Side-chain changes in a nanobody against a bacterial JAB domain-containing protein

Our target is a JAB domain-containing protein from bacteria.

Here is its sequence: MNPREVCLLIGRGGEVLWSEASDSAVSLPDSRARWEALWRLRGEVEEIAHSHPLGPLAFSAEDETTMEALLLALGRPLRFSVVAPGGTLLRADGREALLAEEPPWVALLRAHSGMT

And here is the starting nanobody, numbered sequentially along the chain: ELQLVESGGGLVQAGGSLTVSCAASGRTSSILLMGWSRQAPGKERELVAGILSDGFTFYADSVKGRFTISRDNAKNTLYLQMNSLKPEDTAMYYCAAVLKPRPGAPRSEKLRYWGQGTQVTVSG

Backbone model:
Amino acid sequence: MNPREVCLLIGRGGEVLWSEASDSAVSLPDSRARWEALWRLRGEVEEIAHSHPLGPLAFSAEDETTMEALLLALGRPLRFSVVAPGGTLLRADGREALLAEEPPWVALLRAHSGMT
Amino acid sequence: ELQLVESGGGLVQAGGSLTVSCAASGRTSSILLMGWSRQAPGKERELVAGILSDGFTFYADSVKGRFTISRDNAKNTLYLQMNSLKPEDTAMYYCAAVLKPRPGAPRSEKLRYWGQGTQVTVSG
């Protein structure tokens, strides 16, 4: 499988509510389907995760815009994660941290993203 | 660098219609998302309608079918047409926008902007 960026909408308890893969290993363009799903699931979403199958383990400039748009749209705190082969970076409450223990959905995301 | 100025609020009878407007100036060519939020007395602010740069629109359940968001790209103006107004729609209505980041800008760059709000009051 060729590497590709994948997005997950994650609910309470780590449930994967929805997923989408892009055609690109380096970008996850805005998607009408993703925004429709986000709006439909807006009461349940607790975390939005996406993959950087080729790295870096860092939020991009496009990620910053997407996070601000999601915060505006949902009007409440959200967790954001970016997953790369070497780790998972979490942003919550304006702070970033590398996860010491990765939730079970991280392995699924890596597999779907072509990192494994 | 982006300024948002709302207008068009006022007093209207239940069942009536009203349009509020939001004039955007400054960095208008890089807007990703614009929207209308409202805050009623004693309640939290809630997004009632949004429009993405590609034209996709979305609405809160409480206003769907009654409110229409639209954008005039030539005038950089966002509109909210409100029909079949109810007393429950009484609130301060705020325009909001999210910008795409400038190339090379620091991660701390401000991307989310709000206007000062316009009051809509529905009586009867």

Everything I say about binding rests on evaluating predicted interfaces, so structures and outcomes alike are computed rather than measured.

We begin with Phe58Tyr in the binder's CDR2, where the phenylalanine rests against the target's Trp35 and Trp39. Here's the deal with this variant: it is predicted to bind far worse than the starting design, which remains our baseline. The tyrosine keeps Trp39 and reaches the target's Ala73 but loses Trp35, and the binder's Leu47 and Arg112 slip off the target's Leu72. The added hydroxyl probably fits poorly in this nonpolar patch.

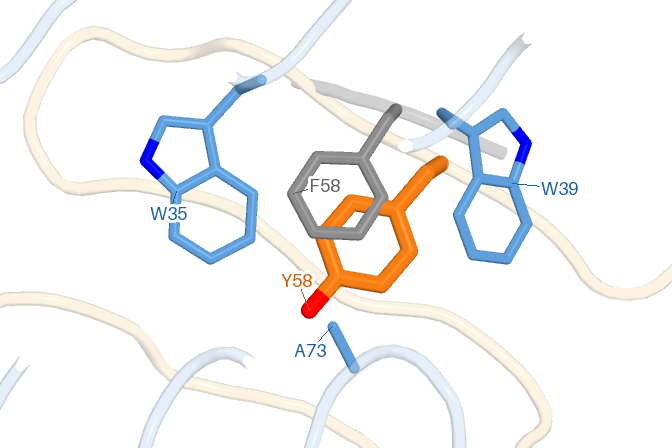
Phe58Tyr, with the old side chain in gray, the new one in orange, and the target's Trp35, Trp39 and Ala73 in blue. These views use one predicted model apiece and draw its polar contacts as dashes; the text goes by what most predictions agree on, which may be fewer bonds.

Arg112Tyr changes a CDR3 arginine that forms a salt bridge with the target's Glu68 and leans on its Leu72. The predicted call is sharply reduced binding. The variant cannot be placed reliably on the target, so I can only suggest that losing the charge pair is costly.

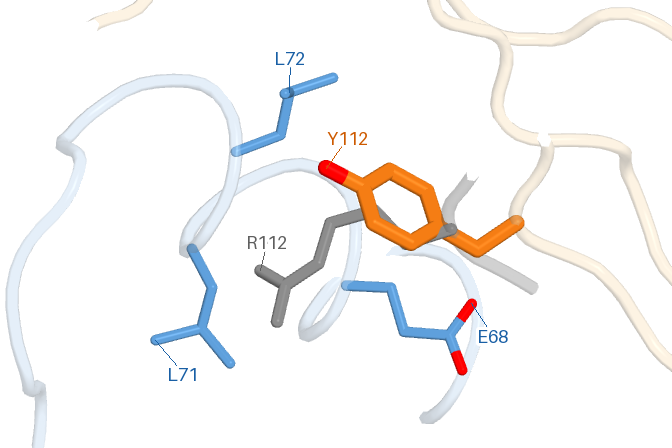
Arg112Tyr, with the target's Glu68, Leu71 and Leu72.

Lys100Ser shortens a CDR3 residue that only grazes the target's Thr65. This binder is expected to hold on about as tightly as the baseline, so we keep lysine. Serine makes the same glancing contact, which suggests that the lysine's length and charge contribute little.

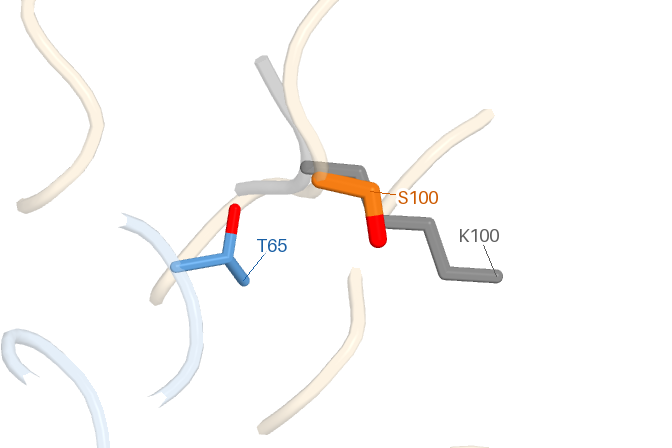
Lys100Ser, with the target's Thr65.

Over in CDR1, Leu32Ser replaces a leucine lying against the target's Thr65. The story here is about the same predicted binding, and the baseline stands. Serine hardly reaches Thr65, so the leucine's contact seems to be worth little.

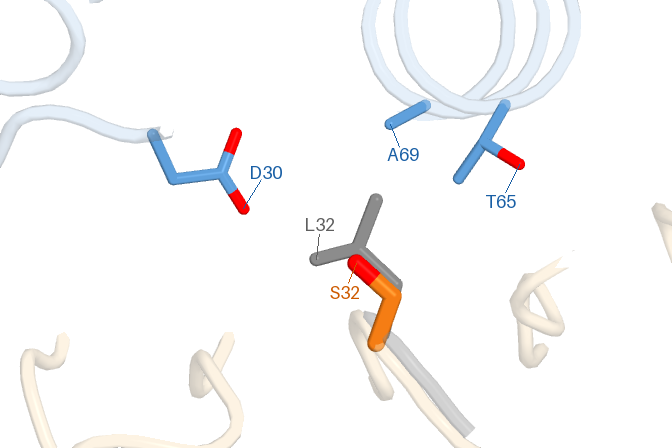
Leu32Ser, with the target's Asp30, Thr65 and Ala69.

Phe56Lys replaces a CDR2 ring that covers the target's Arg32, Trp35 and Glu36. The prediction comes back as reduced binding. Lysine loses Trp35, stays against the other two and forms a salt bridge with Glu36, but it also brings a positive charge close to Arg32. That repulsion, along with the cost of stripping water from a charge, may outweigh the new pairing.

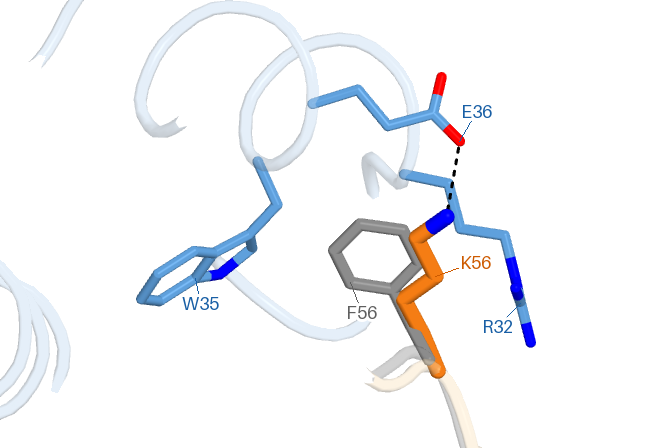
Phe56Lys, with the target's Arg32, Trp35 and Glu36.

At the base of CDR3, Ala96Lys changes a small residue in contact with the target's Leu72. We expect this binder to grip far less tightly than the baseline. No trustworthy arrangement of the complex emerges, but a long, charged side chain plausibly has no room where a methyl group meets a leucine.

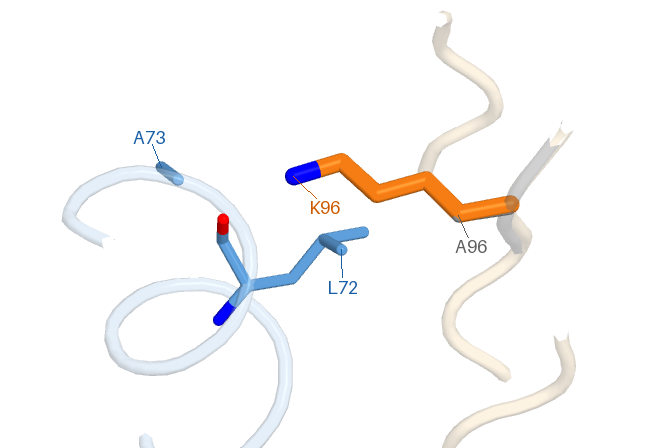
Ala96Lys laid onto the earlier design's pose, with the target's Leu72 and Ala73.

Leu99Tyr changes a CDR3 residue whose backbone forms a hydrogen bond to the target's Thr65. The upshot is about the same predicted binding, so leucine stays. Tyrosine preserves the bond, and a contact made through the main chain presumably depends little on the side chain.

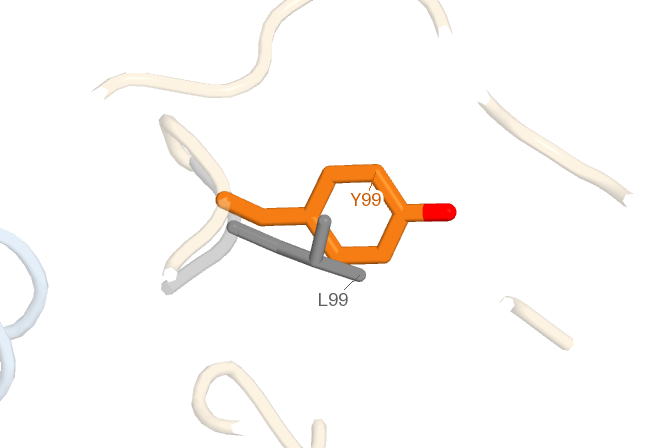
Leu99Tyr, with no target residue close enough to be drawn.

With Leu32Asp we return to the CDR1 leucine beside the target's Thr65. The computed verdict is essentially no effect on binding, and we leave the baseline alone. Aspartate also sits against Thr65. Together with the serine result, this suggests that the position has no particular need for leucine's greasy surface.

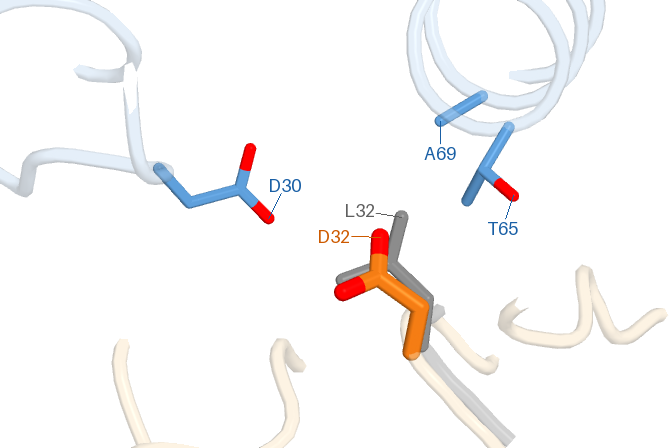
Leu32Asp, with the target's Asp30, Thr65 and Ala69.

Leu52Asp makes the same substitution in CDR2, where the leucine meets the target's Trp35. This binder is expected to attach far more weakly than the baseline. Its placement is too uncertain to read contacts from, though a carboxylate is likely a poor substitute for a hydrocarbon against tryptophan.

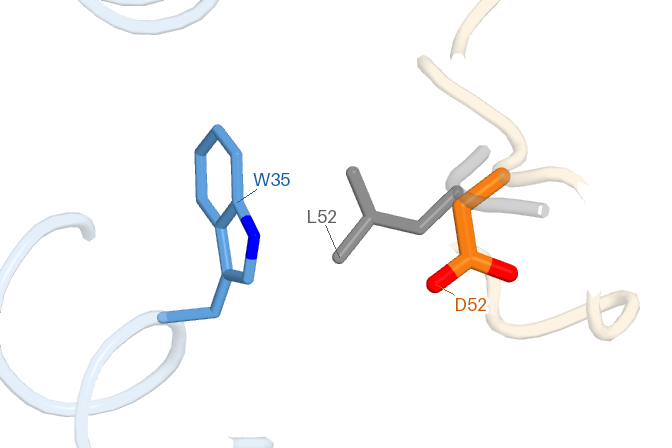
Leu52Asp, with the target's Trp35.

Phe56Leu revisits the CDR2 ring over the target's Arg32, Trp35 and Glu36. Here's the deal this time: it is predicted to bind better, and it becomes the baseline. In this model leucine touches Arg32 and Glu36 and gives up Trp35, so the contacts alone don't explain the gain. Perhaps a smaller nonpolar group settles more easily against this helix, without the charge that lysine brings.

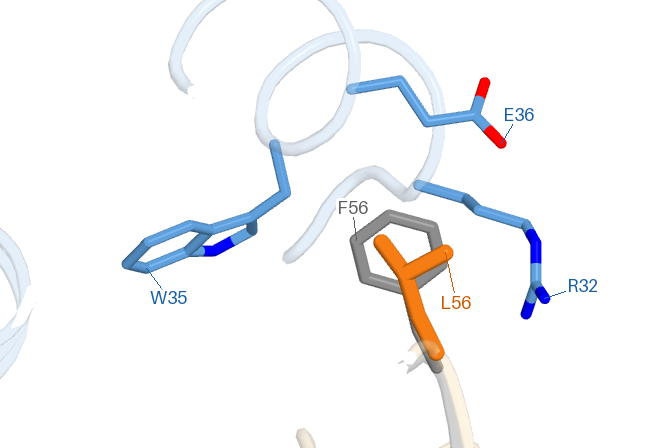
Phe56Leu, with the target's Arg32, Trp35 and Glu36.

On that background, Leu52Phe enlarges the CDR2 leucine next to the target's Trp35. The predicted call is weaker binding, so we keep leucine. The ring still meets Trp35, but the binder's nearby Leu56 loses the target's Glu36. I suspect crowding, and with the aspartate result, that points to a site that is selective about both size and polarity.

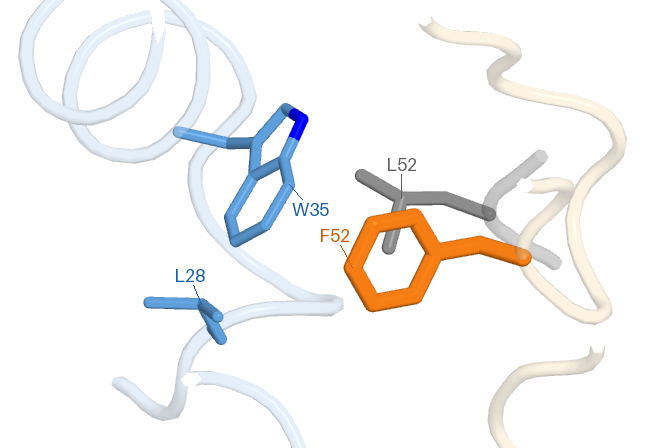
Leu52Phe, with the target's Leu28 and Trp35.

Pro101Lys changes a CDR3 proline that, in the current baseline, lies against the target's Ala61, Glu62 and Thr65. This binder is expected to hold the target more tightly, and we carry the change forward. Lysine runs along the target's Ala61 and Glu64, and its backbone bonds to Thr65 as the binder's Leu99 gives up that role. The binder's Lys100 also settles against Thr65, while its Arg107 loses a salt bridge to Glu64 and gains a hydrogen bond to the backbone of the target's Gly94. Proline restricts the main chain and has no amide hydrogen, so the benefit may come as much from removing proline as from adding lysine.

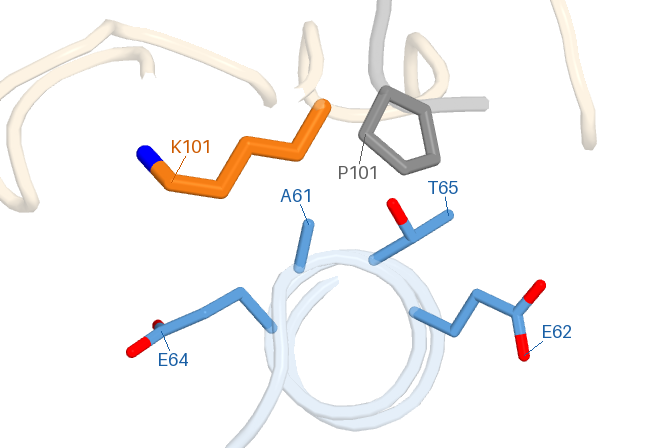
Pro101Lys, with the target's Ala61, Glu62, Glu64 and Thr65.

Asp54Ala removes a CDR2 carboxylate that pairs with the target's Arg32. What we get is about the same predicted binding, and aspartate stays. Alanine makes no consistent contact with the target. The salt bridge may earn little more than it costs to draw those charges out of water.

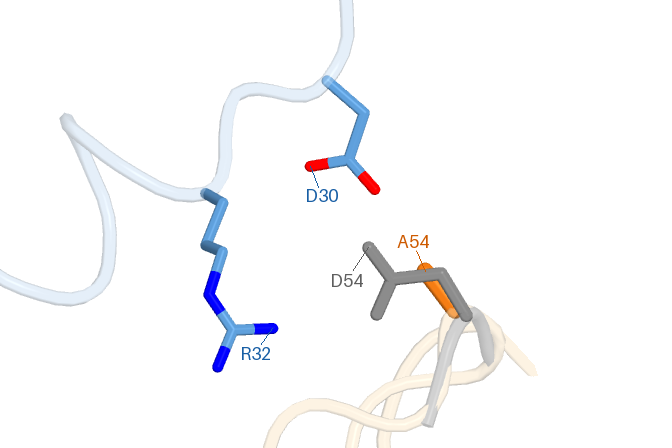
Asp54Ala, with the target's Asp30 and Arg32.

Leu32Tyr puts an aromatic ring in place of the CDR1 leucine touching the target's Thr65. The computed verdict is stronger binding, and this is our new baseline. Tyrosine forms hydrogen bonds to the target's Asp30 and Trp35 and nestles against Asp30, Thr65 and Ala69, although the binder's Lys100 comes away from Thr65. Since serine and aspartate make little difference here, the likely advantage is reach, with the ring filling space and carrying its hydroxyl to more distant partners.

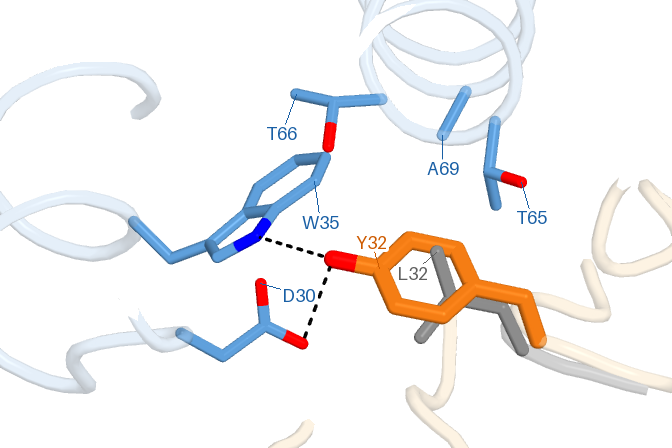
Leu32Tyr, with the target's Asp30, Trp35, Thr65, Thr66 and Ala69.

Leu111Asn changes a CDR3 leucine lying across the target's Glu64 and Glu68. Its expected affinity is close to the baseline's, so we don't adopt it. Asparagine keeps only Glu68, while the binder's Arg112 gains packing against Glu68 and the target's Leu71. Those shifts may roughly cancel.

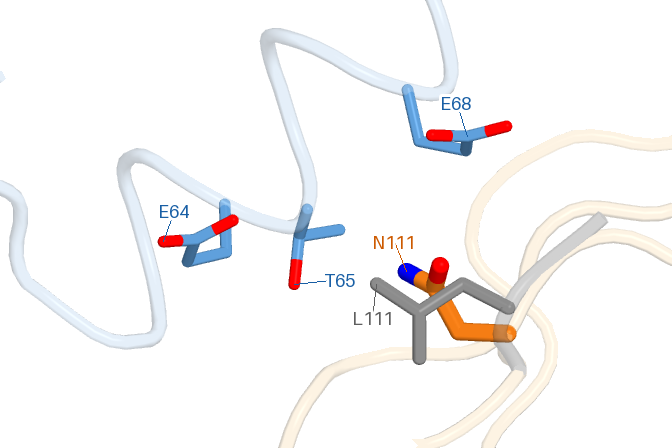
Leu111Asn, with the target's Glu64, Thr65 and Glu68.

Arg107Lys changes a CDR3 arginine that forms a salt bridge with the target's Glu96, bonds to the backbone of its Gly94 and rests against its like-charged Arg91. The bottom line is about the same predicted binding, and arginine stays. Lysine keeps the salt bridge and remains near Arg91, but loses the packing and the hydrogen bond, so those extras appear dispensable.

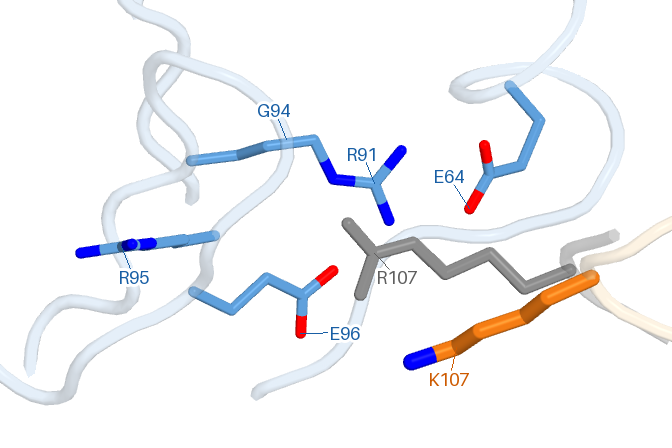
Arg107Lys, with the target's Glu64, Arg91, Gly94, Arg95 and Glu96.

The best design of the series therefore combines Phe56Leu, Pro101Lys and Leu32Tyr. It is predicted to bind far better than the start, and its interface is modelled with confidence.

Here is its sequence: ELQLVESGGGLVQAGGSLTVSCAASGRTSSIYLMGWSRQAPGKERELVAGILSDGLTFYADSVKGRFTISRDNAKNTLYLQMNSLKPEDTAMYYCAAVLKKRPGAPRSEKLRYWGQGTQVTVSG

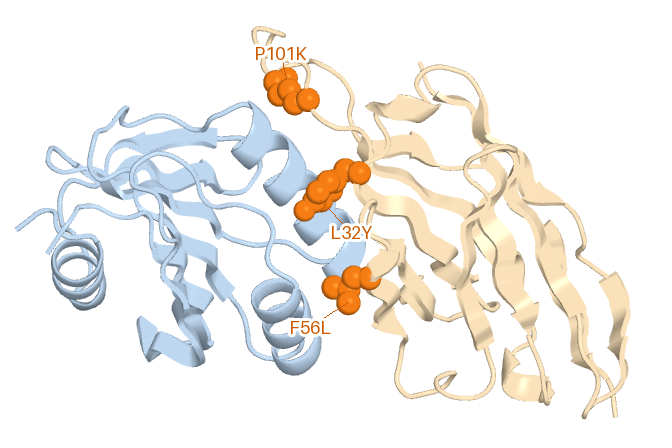
The whole final complex, with the target in pale blue, the binder in pale orange, and the side chains from Leu32Tyr, Phe56Leu and Pro101Lys as orange spheres.

So what does this target want from a binder? The predictions favor closely fitted, nonpolar side chains against its helices. The binder's Leu52 and Phe58 cover the target's Trp35, with Phe58 and Leu47 also meeting its Trp39. Binder position 56 favors leucine over phenylalanine or lysine beside the target's Arg32, though whether that leucine also touches Trp35 or Glu36 varies between models. The target's Leu72 is surrounded by the binder's Leu33, Ala96, Val98, Arg112 and Trp114, of which only positions 96 and 112 are varied here.

Around that core, the predictions favor a tyrosine at binder position 32 that can both pack and form hydrogen bonds, lysine over proline at 101, and an arginine at 112 to pair with the target's Glu68. Binder positions 54, 99, 100, 107 and 111 each tolerate the one alternative tried. The things to avoid in the binder, by these predictions, are a carboxylate or a bulky ring at 52, a positive charge at 56, an added hydroxyl at 58, a long charged side chain at 96, and tyrosine in place of the arginine at 112.